Interviewer: The target is an SCP-2 sterol transfer family protein from Actinomycetes, possibly a single domain of it: MAVNTDFEELKQAIASGSKDDLLAYISGYDGGGDALLDTVFRSMPGYFRPEKAQGQQADFQYRITTDTGVREYFVRVADGVCEAGPGTVENPRVTMSVKLPEFLRLLTGKINGMQAFLTGKVRLSGDMFYATKFENWFDRP

The starting nanobody, numbered sequentially along the chain, is: EVQLVESGGGLVQAGGSLRLSCVASGIISGNLNIAWYRQPPGNERDWVATIADRRITYADSVKGRFTVSRDNAKNTLYLQMNSLEPEDTATYYCWDILDQIWGQGTLVTVSS

Computed backbone of the complex, before any changes:
């Protein structure tokens, strides 16, 4: 599946290192941060590499704070298939709570996930060892 | 590099209690950030509880029965396990989040 080119501008805003550039990108996105977030999760299965998961299964829950409040998204991997979208899953292996700008920096690899956890930029609940494995199943945008 | 040693495992009857210890040694930079895991016989390793940056969280299956505490003077984490059930039978491990180091484990067997 071809990677969605909508993220090239996001990557440029993050690569500049300017927090203002990233915030401007978010606020200027059509539909704002909420719409951007919907697009990110809709695109997530396209980054999934089934050969890296090797038959493993996981549900990951994201609680992401935007300017309108907390939005819930899931990513589910089972049977070599990735599904992602808005909503909640029962008994997720890991739950991540994070603000939208930090989530985008994590997604693109600008900041390290475990270091972000240890410094309080993200909150992780659940199986953190499994979270390190889960990240390896996806390419970065 | 941190080294972790668990202890306190043993045989206990259902409804009983045990306290496990996780002793850290070696080069320790900053606060200990540790998670407890358990591996039931024939199954994969399951998360039990985490203590990191003053925050303690628990798996739903152990909430209200297990309590984590820390003794910084001894570089030791404790897992107090109450109201034990046969399903709690497992080898219990501690895992250092920063260095991603496992202990050797301590076996807990809960009999009917």
């Amino acid at each position: 599946m071809a990677v969605n080119t909508d993220f090239e501008e996001l990557k440029q805003a993050i690569a500049s290192g300017s927090k203002d550039d990233l915030l401007a990108y978010i606020s200027g996105y059509d539909g704002g941060g909420d719409a951007l977030l919907d697009t990110v999760f809709r695109s997530m299965p396209g980054y999934f590499r089934p050969e890296k998961a090797q038959g493993q299964q996981a549900d990951f829950q994201y609680r992401i704070t935007t300017d309108t409040g907390v939005r819930e998204y899931f990513v589910r991997v089972a049977d070599g298939v990735c599904e992602a979208g808005p909503g909640t899953v029962e008994n997720p292996r890991v739950t991540m709570s994070v603000k939208l700008p930090e989530f985008l920096r994590l997604l693109t690899g600008k900041i390290n996930g475990m270091q972000a956890f240890l410094t309080g930029k993200v909150r992780l609940s659940g199986d953190m060892f499994y979270a390190t494995k889960f990240e390896n199943w996806f390419d970065r945008p | 590099e941190v080294q972790l040693v668990e202890s306190g495992g043993g045989l206990v009857q259902a409804g009983g209690s045990l306290r496990l210890s996780c002793v850290a040694s070696g080069i320790i930079s900053g606060n200990l950030n540790i998670a407890w895991y358990r591996q039931p016989p024939g199954n994969e390793r399951d998360w039990v509880a985490t203590i990191a940056d003053r925050r303690i969280t628990y798996a739903d299956s152990v909430k209200g029965r297990f309590t984590v505490s820390r003794d910084n003077a001894k570089n030791t984490l404790y897992l107090q396990m109450n109201s034990l059930e046969p399903e709690d039978t497992a080898t219990y491990y501690c895992w250092d989040i920063l260095d991603q180091i496992w202990g050797q484990g301590t076996l807990v067997t809960v009999s009917s």

Designer: Every structure and binding outcome here is a prediction from a modeled interface, not a measurement.

Interviewer: The first mutant is L98->N, in the nanobody's CDR3, where the leucine rests against the target's L118. What happens?

Designer: Predicted affinity decreases sharply, and the calculation cannot place the mutant on the target with confidence. Asparagine is about as large as leucine but polar, so the likely cost is the loss of a hydrophobic partner for L118.

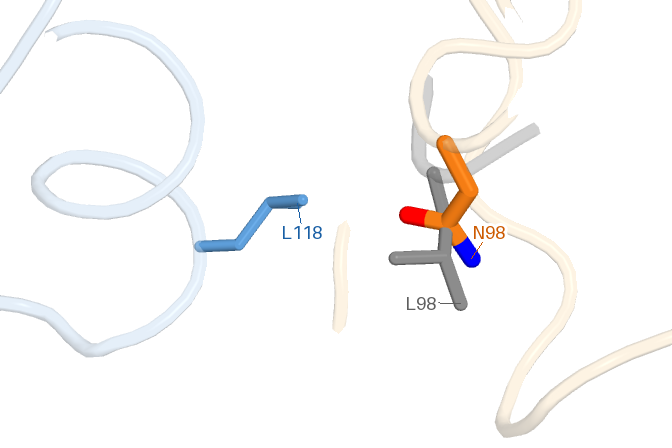
L98->N beside target L118, with the old side chain gray, the new one orange and the target blue. Throughout, dashed lines are the polar contacts of just the one model drawn; a bond that most other predictions lack is treated as absent in the text.

Interviewer: Back on the starting design, what about D53->R in CDR2? The aspartate has no consistent contact with the target.

Designer: That is favored by the calculation and becomes the best design so far. R53 reaches the target's L118, while the binder's R55 stops leaning against target R123. The gain plausibly comes from replacing a short, acidic side chain with one whose carbon stretch can cover a hydrophobic surface.

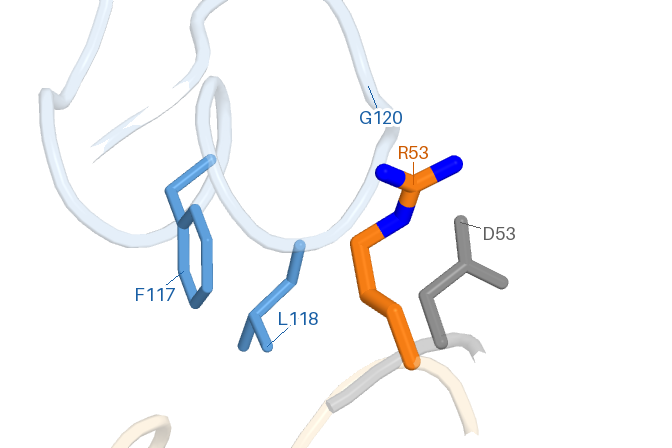
D53->R with target F117, L118 and G120.

Interviewer: With R53 kept, next is W95->Y in CDR3. The tryptophan lies against the target's M128 and F129.

Designer: Predicted affinity falls steeply, and no reliable binding arrangement emerges. Tyrosine is still aromatic, but it has a smaller ring and a polar hydroxyl. I infer that these two hydrophobic helix residues need the breadth of tryptophan's double ring.

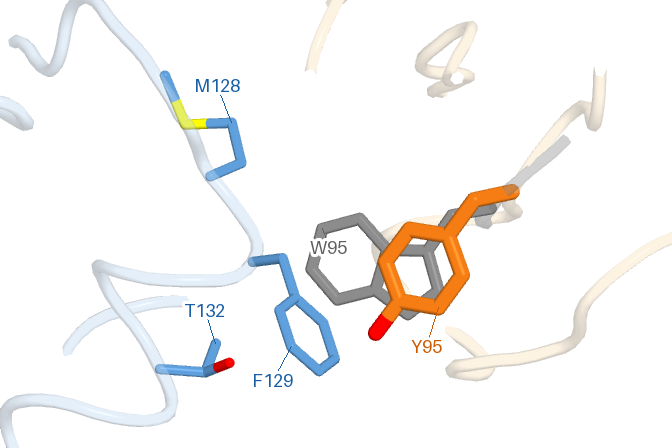
W95->Y with target M128, F129 and T132.

Interviewer: And T57->Q, in CDR2, where the threonine makes no lasting contact?

Designer: Predicted affinity increases, so the design with R53 and Q57 is now the best so far. Q57 hydrogen-bonds to the backbone of target L124 and G126 and sits against S125. Elsewhere, binder R53 gains a hydrogen bond to the L118 backbone, and W95 meets target T132. Glutamine probably suits this spot because its amide can both donate and accept hydrogen bonds, and it extends far enough to reach the target's strand and the adjoining loop.

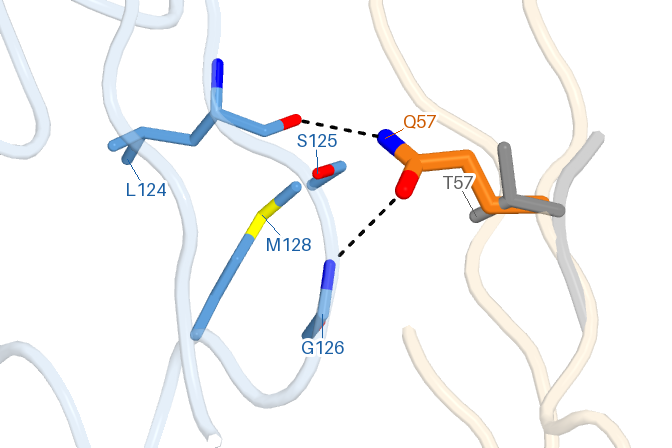
T57->Q with target L124, S125, G126 and M128.

Interviewer: Building on that design, how does T50->M fare? This CDR2 threonine touches the target's M128.

Designer: The calculation strongly disfavors it. M50 keeps M128 and adds target F117, while binder W95 loses T132. An extra hydrophobic contact evidently guarantees nothing. The space may be too tight for a larger side chain, or threonine's hydroxyl and branched shape may help support the binder's own surface.

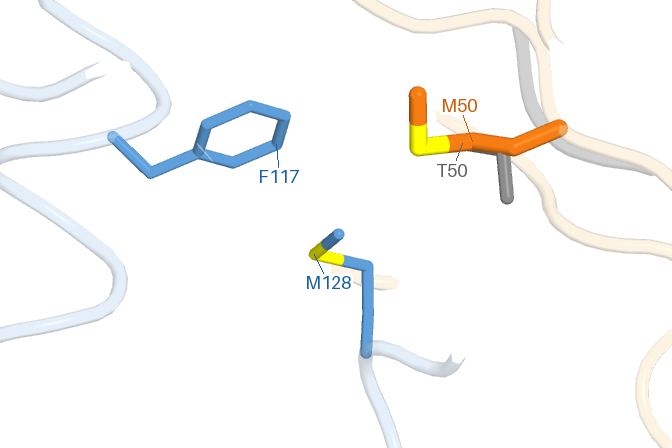
T50->M with target F117 and M128.

Interviewer: Over in CDR1, N33 lies against the target's L118. What does N33->P do?

Designer: It decreases predicted affinity. Proline still touches L118, but in CDR3, I97 loses its contact with that leucine and W95 loses T132. Proline constrains the backbone and lacks asparagine's amide, and either difference could disturb how the neighboring CDR3 sits on the target.

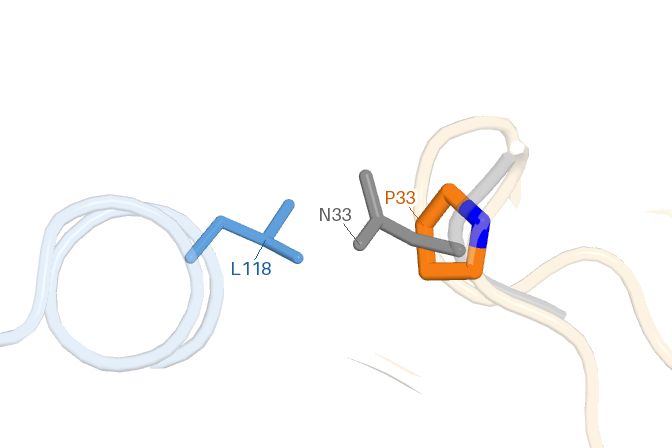
N33->P with target L118.

Interviewer: Then R54->G in CDR2, at an arginine that doesn't regularly touch the target?

Designer: Predicted affinity is essentially unchanged, and R54 stays. Glycine makes no contact either, so this side chain seems to contribute little. The contact between binder W95 and target T132 disappears here too, which suggests that its loss is a poor explanation for the earlier decreases.

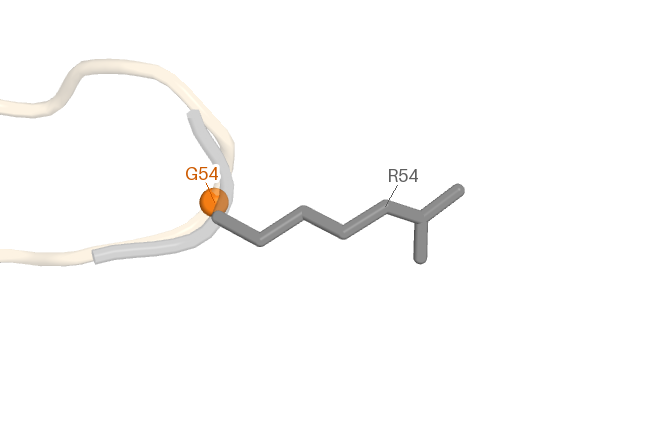
R54->G, with no target residue near enough to be drawn.

Interviewer: The next substitution is I97->T in CDR3. In the best design so far, the isoleucine nestles against target M114 and L118.

Designer: There is a large decrease in predicted affinity. T97 only grazes those two residues. Binder R53 picks up target F117 but loses its hydrogen bond to the L118 backbone, and W95 loses T132. Threonine retains isoleucine's branching but is shorter and polar, so it probably leaves this hydrophobic helix face poorly covered.

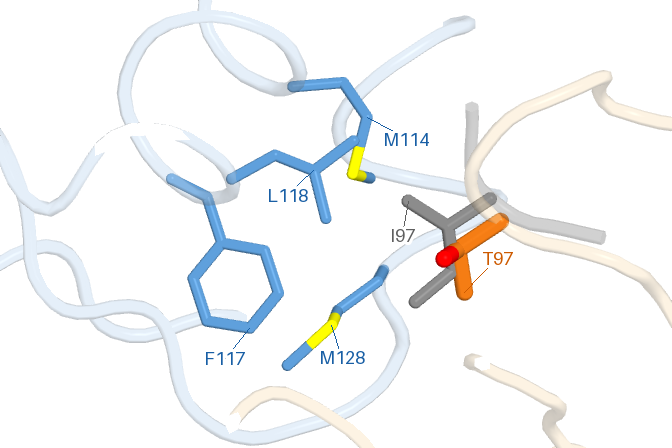
I97->T with target M114, F117, L118 and M128.

Interviewer: What about L98->F, at the CDR3 leucine that touches the target's L118?

Designer: The calculation has no real preference, so L98 remains. Phenylalanine makes the same contact with L118. Taken with the asparagine mutant, this suggests that the position needs a hydrophobic side chain but is flexible about its shape. The extra bulk brings no predicted benefit.

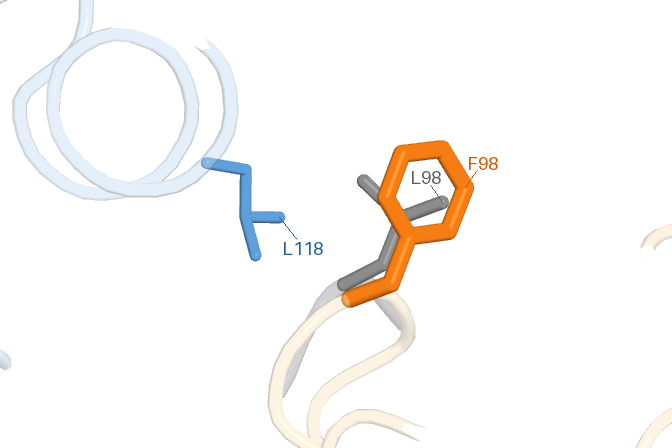
L98->F with target L118.

Interviewer: Now R53->I. The CDR2 arginine lies along target L118 and hydrogen-bonds to its backbone.

Designer: Predicted affinity holds about level, and R53 is retained. I53 gives up the hydrogen bond but touches both F117 and L118. A salt bridge also appears between the binder's framework E44 and target R93, so there may be some compensation. Still, a positive charge at 53 looks dispensable. What arginine and isoleucine share, and aspartate lacks, is nonpolar contact with L118.

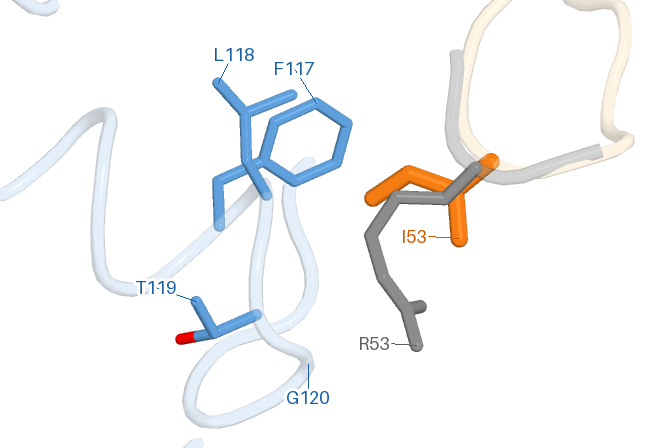
R53->I with target F117, L118, T119 and G120.

Interviewer: How about Q57->K? The glutamine bonds to the backbone of target L124 and G126 and rests against S125.

Designer: That mutant is heavily disfavored by the calculation. Both hydrogen bonds vanish, and lysine merely brushes S125. It has ample length, but its charged tip can only donate hydrogen bonds, so it probably cannot reproduce the way an amide pairs with the backbone.

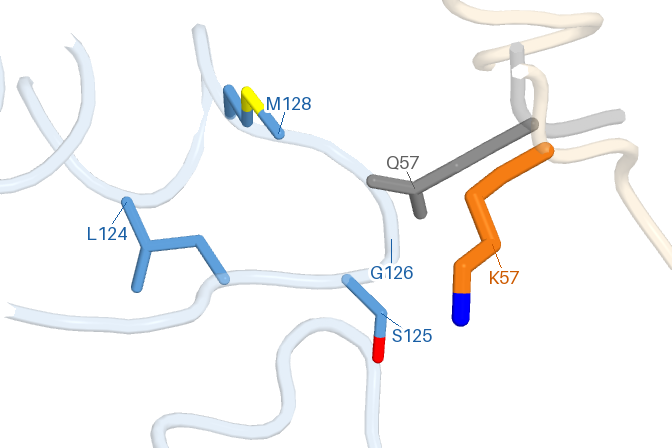
Q57->K with target L124, S125, G126 and M128.

Interviewer: Next comes T50->L, again replacing the CDR2 threonine that touches target M128.

Designer: Predicted affinity decreases, though less than with methionine. L50 keeps the M128 contact, and binder W95 loses T132. The contacts alone don't explain the drop. Both replacements are larger than threonine and lack its hydroxyl, so crowding and lost polarity both remain possible reasons.

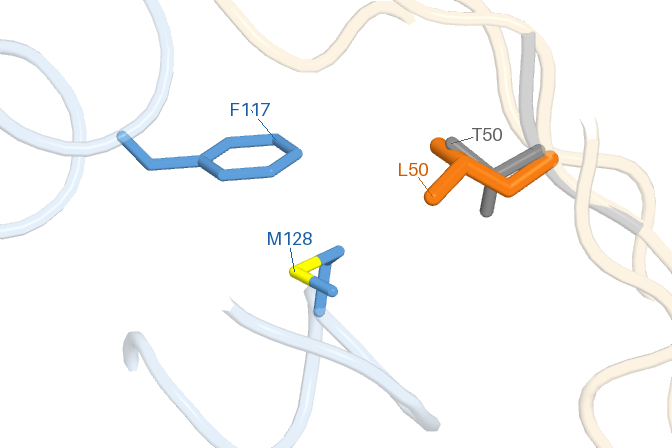
T50->L with target F117 and M128.

Interviewer: And N33->L, swapping out the CDR1 asparagine next to the target's L118?

Designer: Predicted affinity drops by a wide margin. The new leucine hardly reaches L118, binder I97 loses L118, and W95 loses T132. Binder E44 forms a salt bridge with target R93, and R55 settles against target R123, without offsetting the loss. Since proline also breaks the contact between I97 and L118, asparagine may help keep the neighboring loop in position. A hydrophobic residue on the target doesn't mean every residue facing it should be hydrophobic.

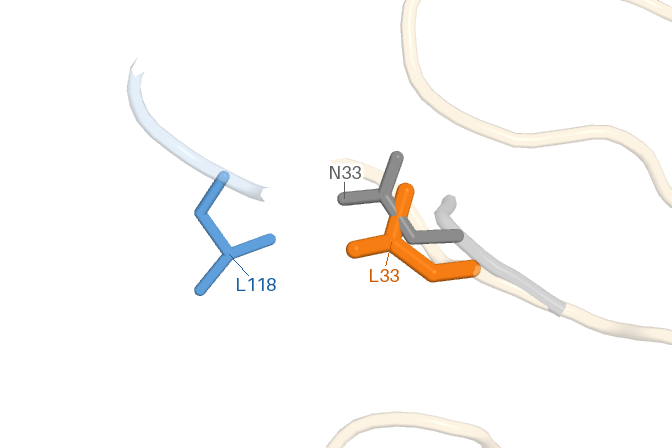
N33->L with target L118.

Interviewer: What does Q57->V give, in place of the glutamine that touches target S125 and bonds to the L124 and G126 backbone?

Designer: A large decrease in predicted affinity. Valine has no persistent contact with the target, and binder W95 loses T132. Valine is short, like the original threonine, and its side chain cannot form hydrogen bonds. With lysine also disfavored, the position seems to need both reach and the right polar group.

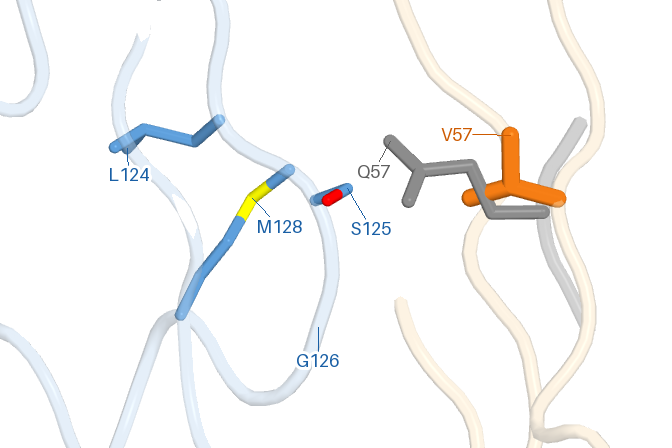
Q57->V with target L124, S125, G126 and M128.

Interviewer: Then there is R55->A in CDR2. That arginine sits near the target's R123, another positive charge.

Designer: Predicted affinity stays about the same, so R55 is kept. Alanine removes the pairing of like charges and makes no contact of its own, and binder W95 loses T132. Any repulsion is probably mild, perhaps because both arginines are flexible and screened by water.

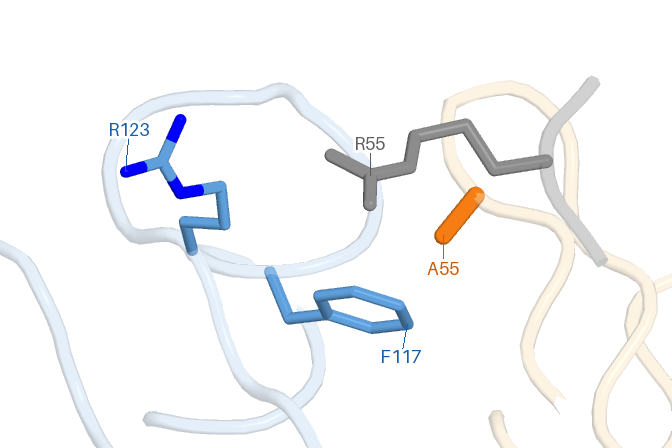
R55->A with target F117 and R123.

Interviewer: Which design comes out best overall?

Designer: The one carrying D53->R and T57->Q. Its predicted affinity is far higher than the starting design's, with moderate confidence in the modeled interface. Its sequence is: EVQLVESGGGLVQAGGSLRLSCVASGIISGNLNIAWYRQPPGNERDWVATIARRRIQYADSVKGRFTVSRDNAKNTLYLQMNSLEPEDTATYYCWDILDQIWGQGTLVTVSS

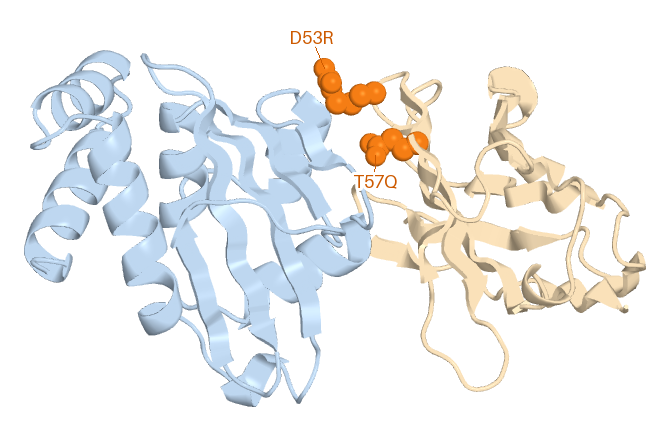
The final complex, with the target pale blue, the binder pale orange and the substituted side chains R53 and Q57 as orange spheres.

Interviewer: So what does this target want from a binder?

Designer: The predictions favor hydrophobic cover for its helical residues: tryptophan at binder position 95 against M128 and F129, isoleucine at 97 against M114 and L118, and leucine or phenylalanine at 98 against L118. Position 53 does better with arginine or isoleucine reaching L118 than with aspartate. At 57 they favor glutamine, whose amide bonds to the backbone of target L124 and G126.

The binder's Y37, W47 and W102, all in the framework, together cover target G126, D127 and F129, with Y37 adding hydrogen bonds, and A52 meets target F117. None of these is varied here, so their importance is untested.

The calculation disfavors small polar residues at 97 and 98, tyrosine at 95, and lysine or valine at 57. It also argues against making every contact more hydrophobic, since T50 is preferred to methionine or leucine, and N33 to proline or leucine. Trimming the arginine at either 54 or 55 makes little predicted difference.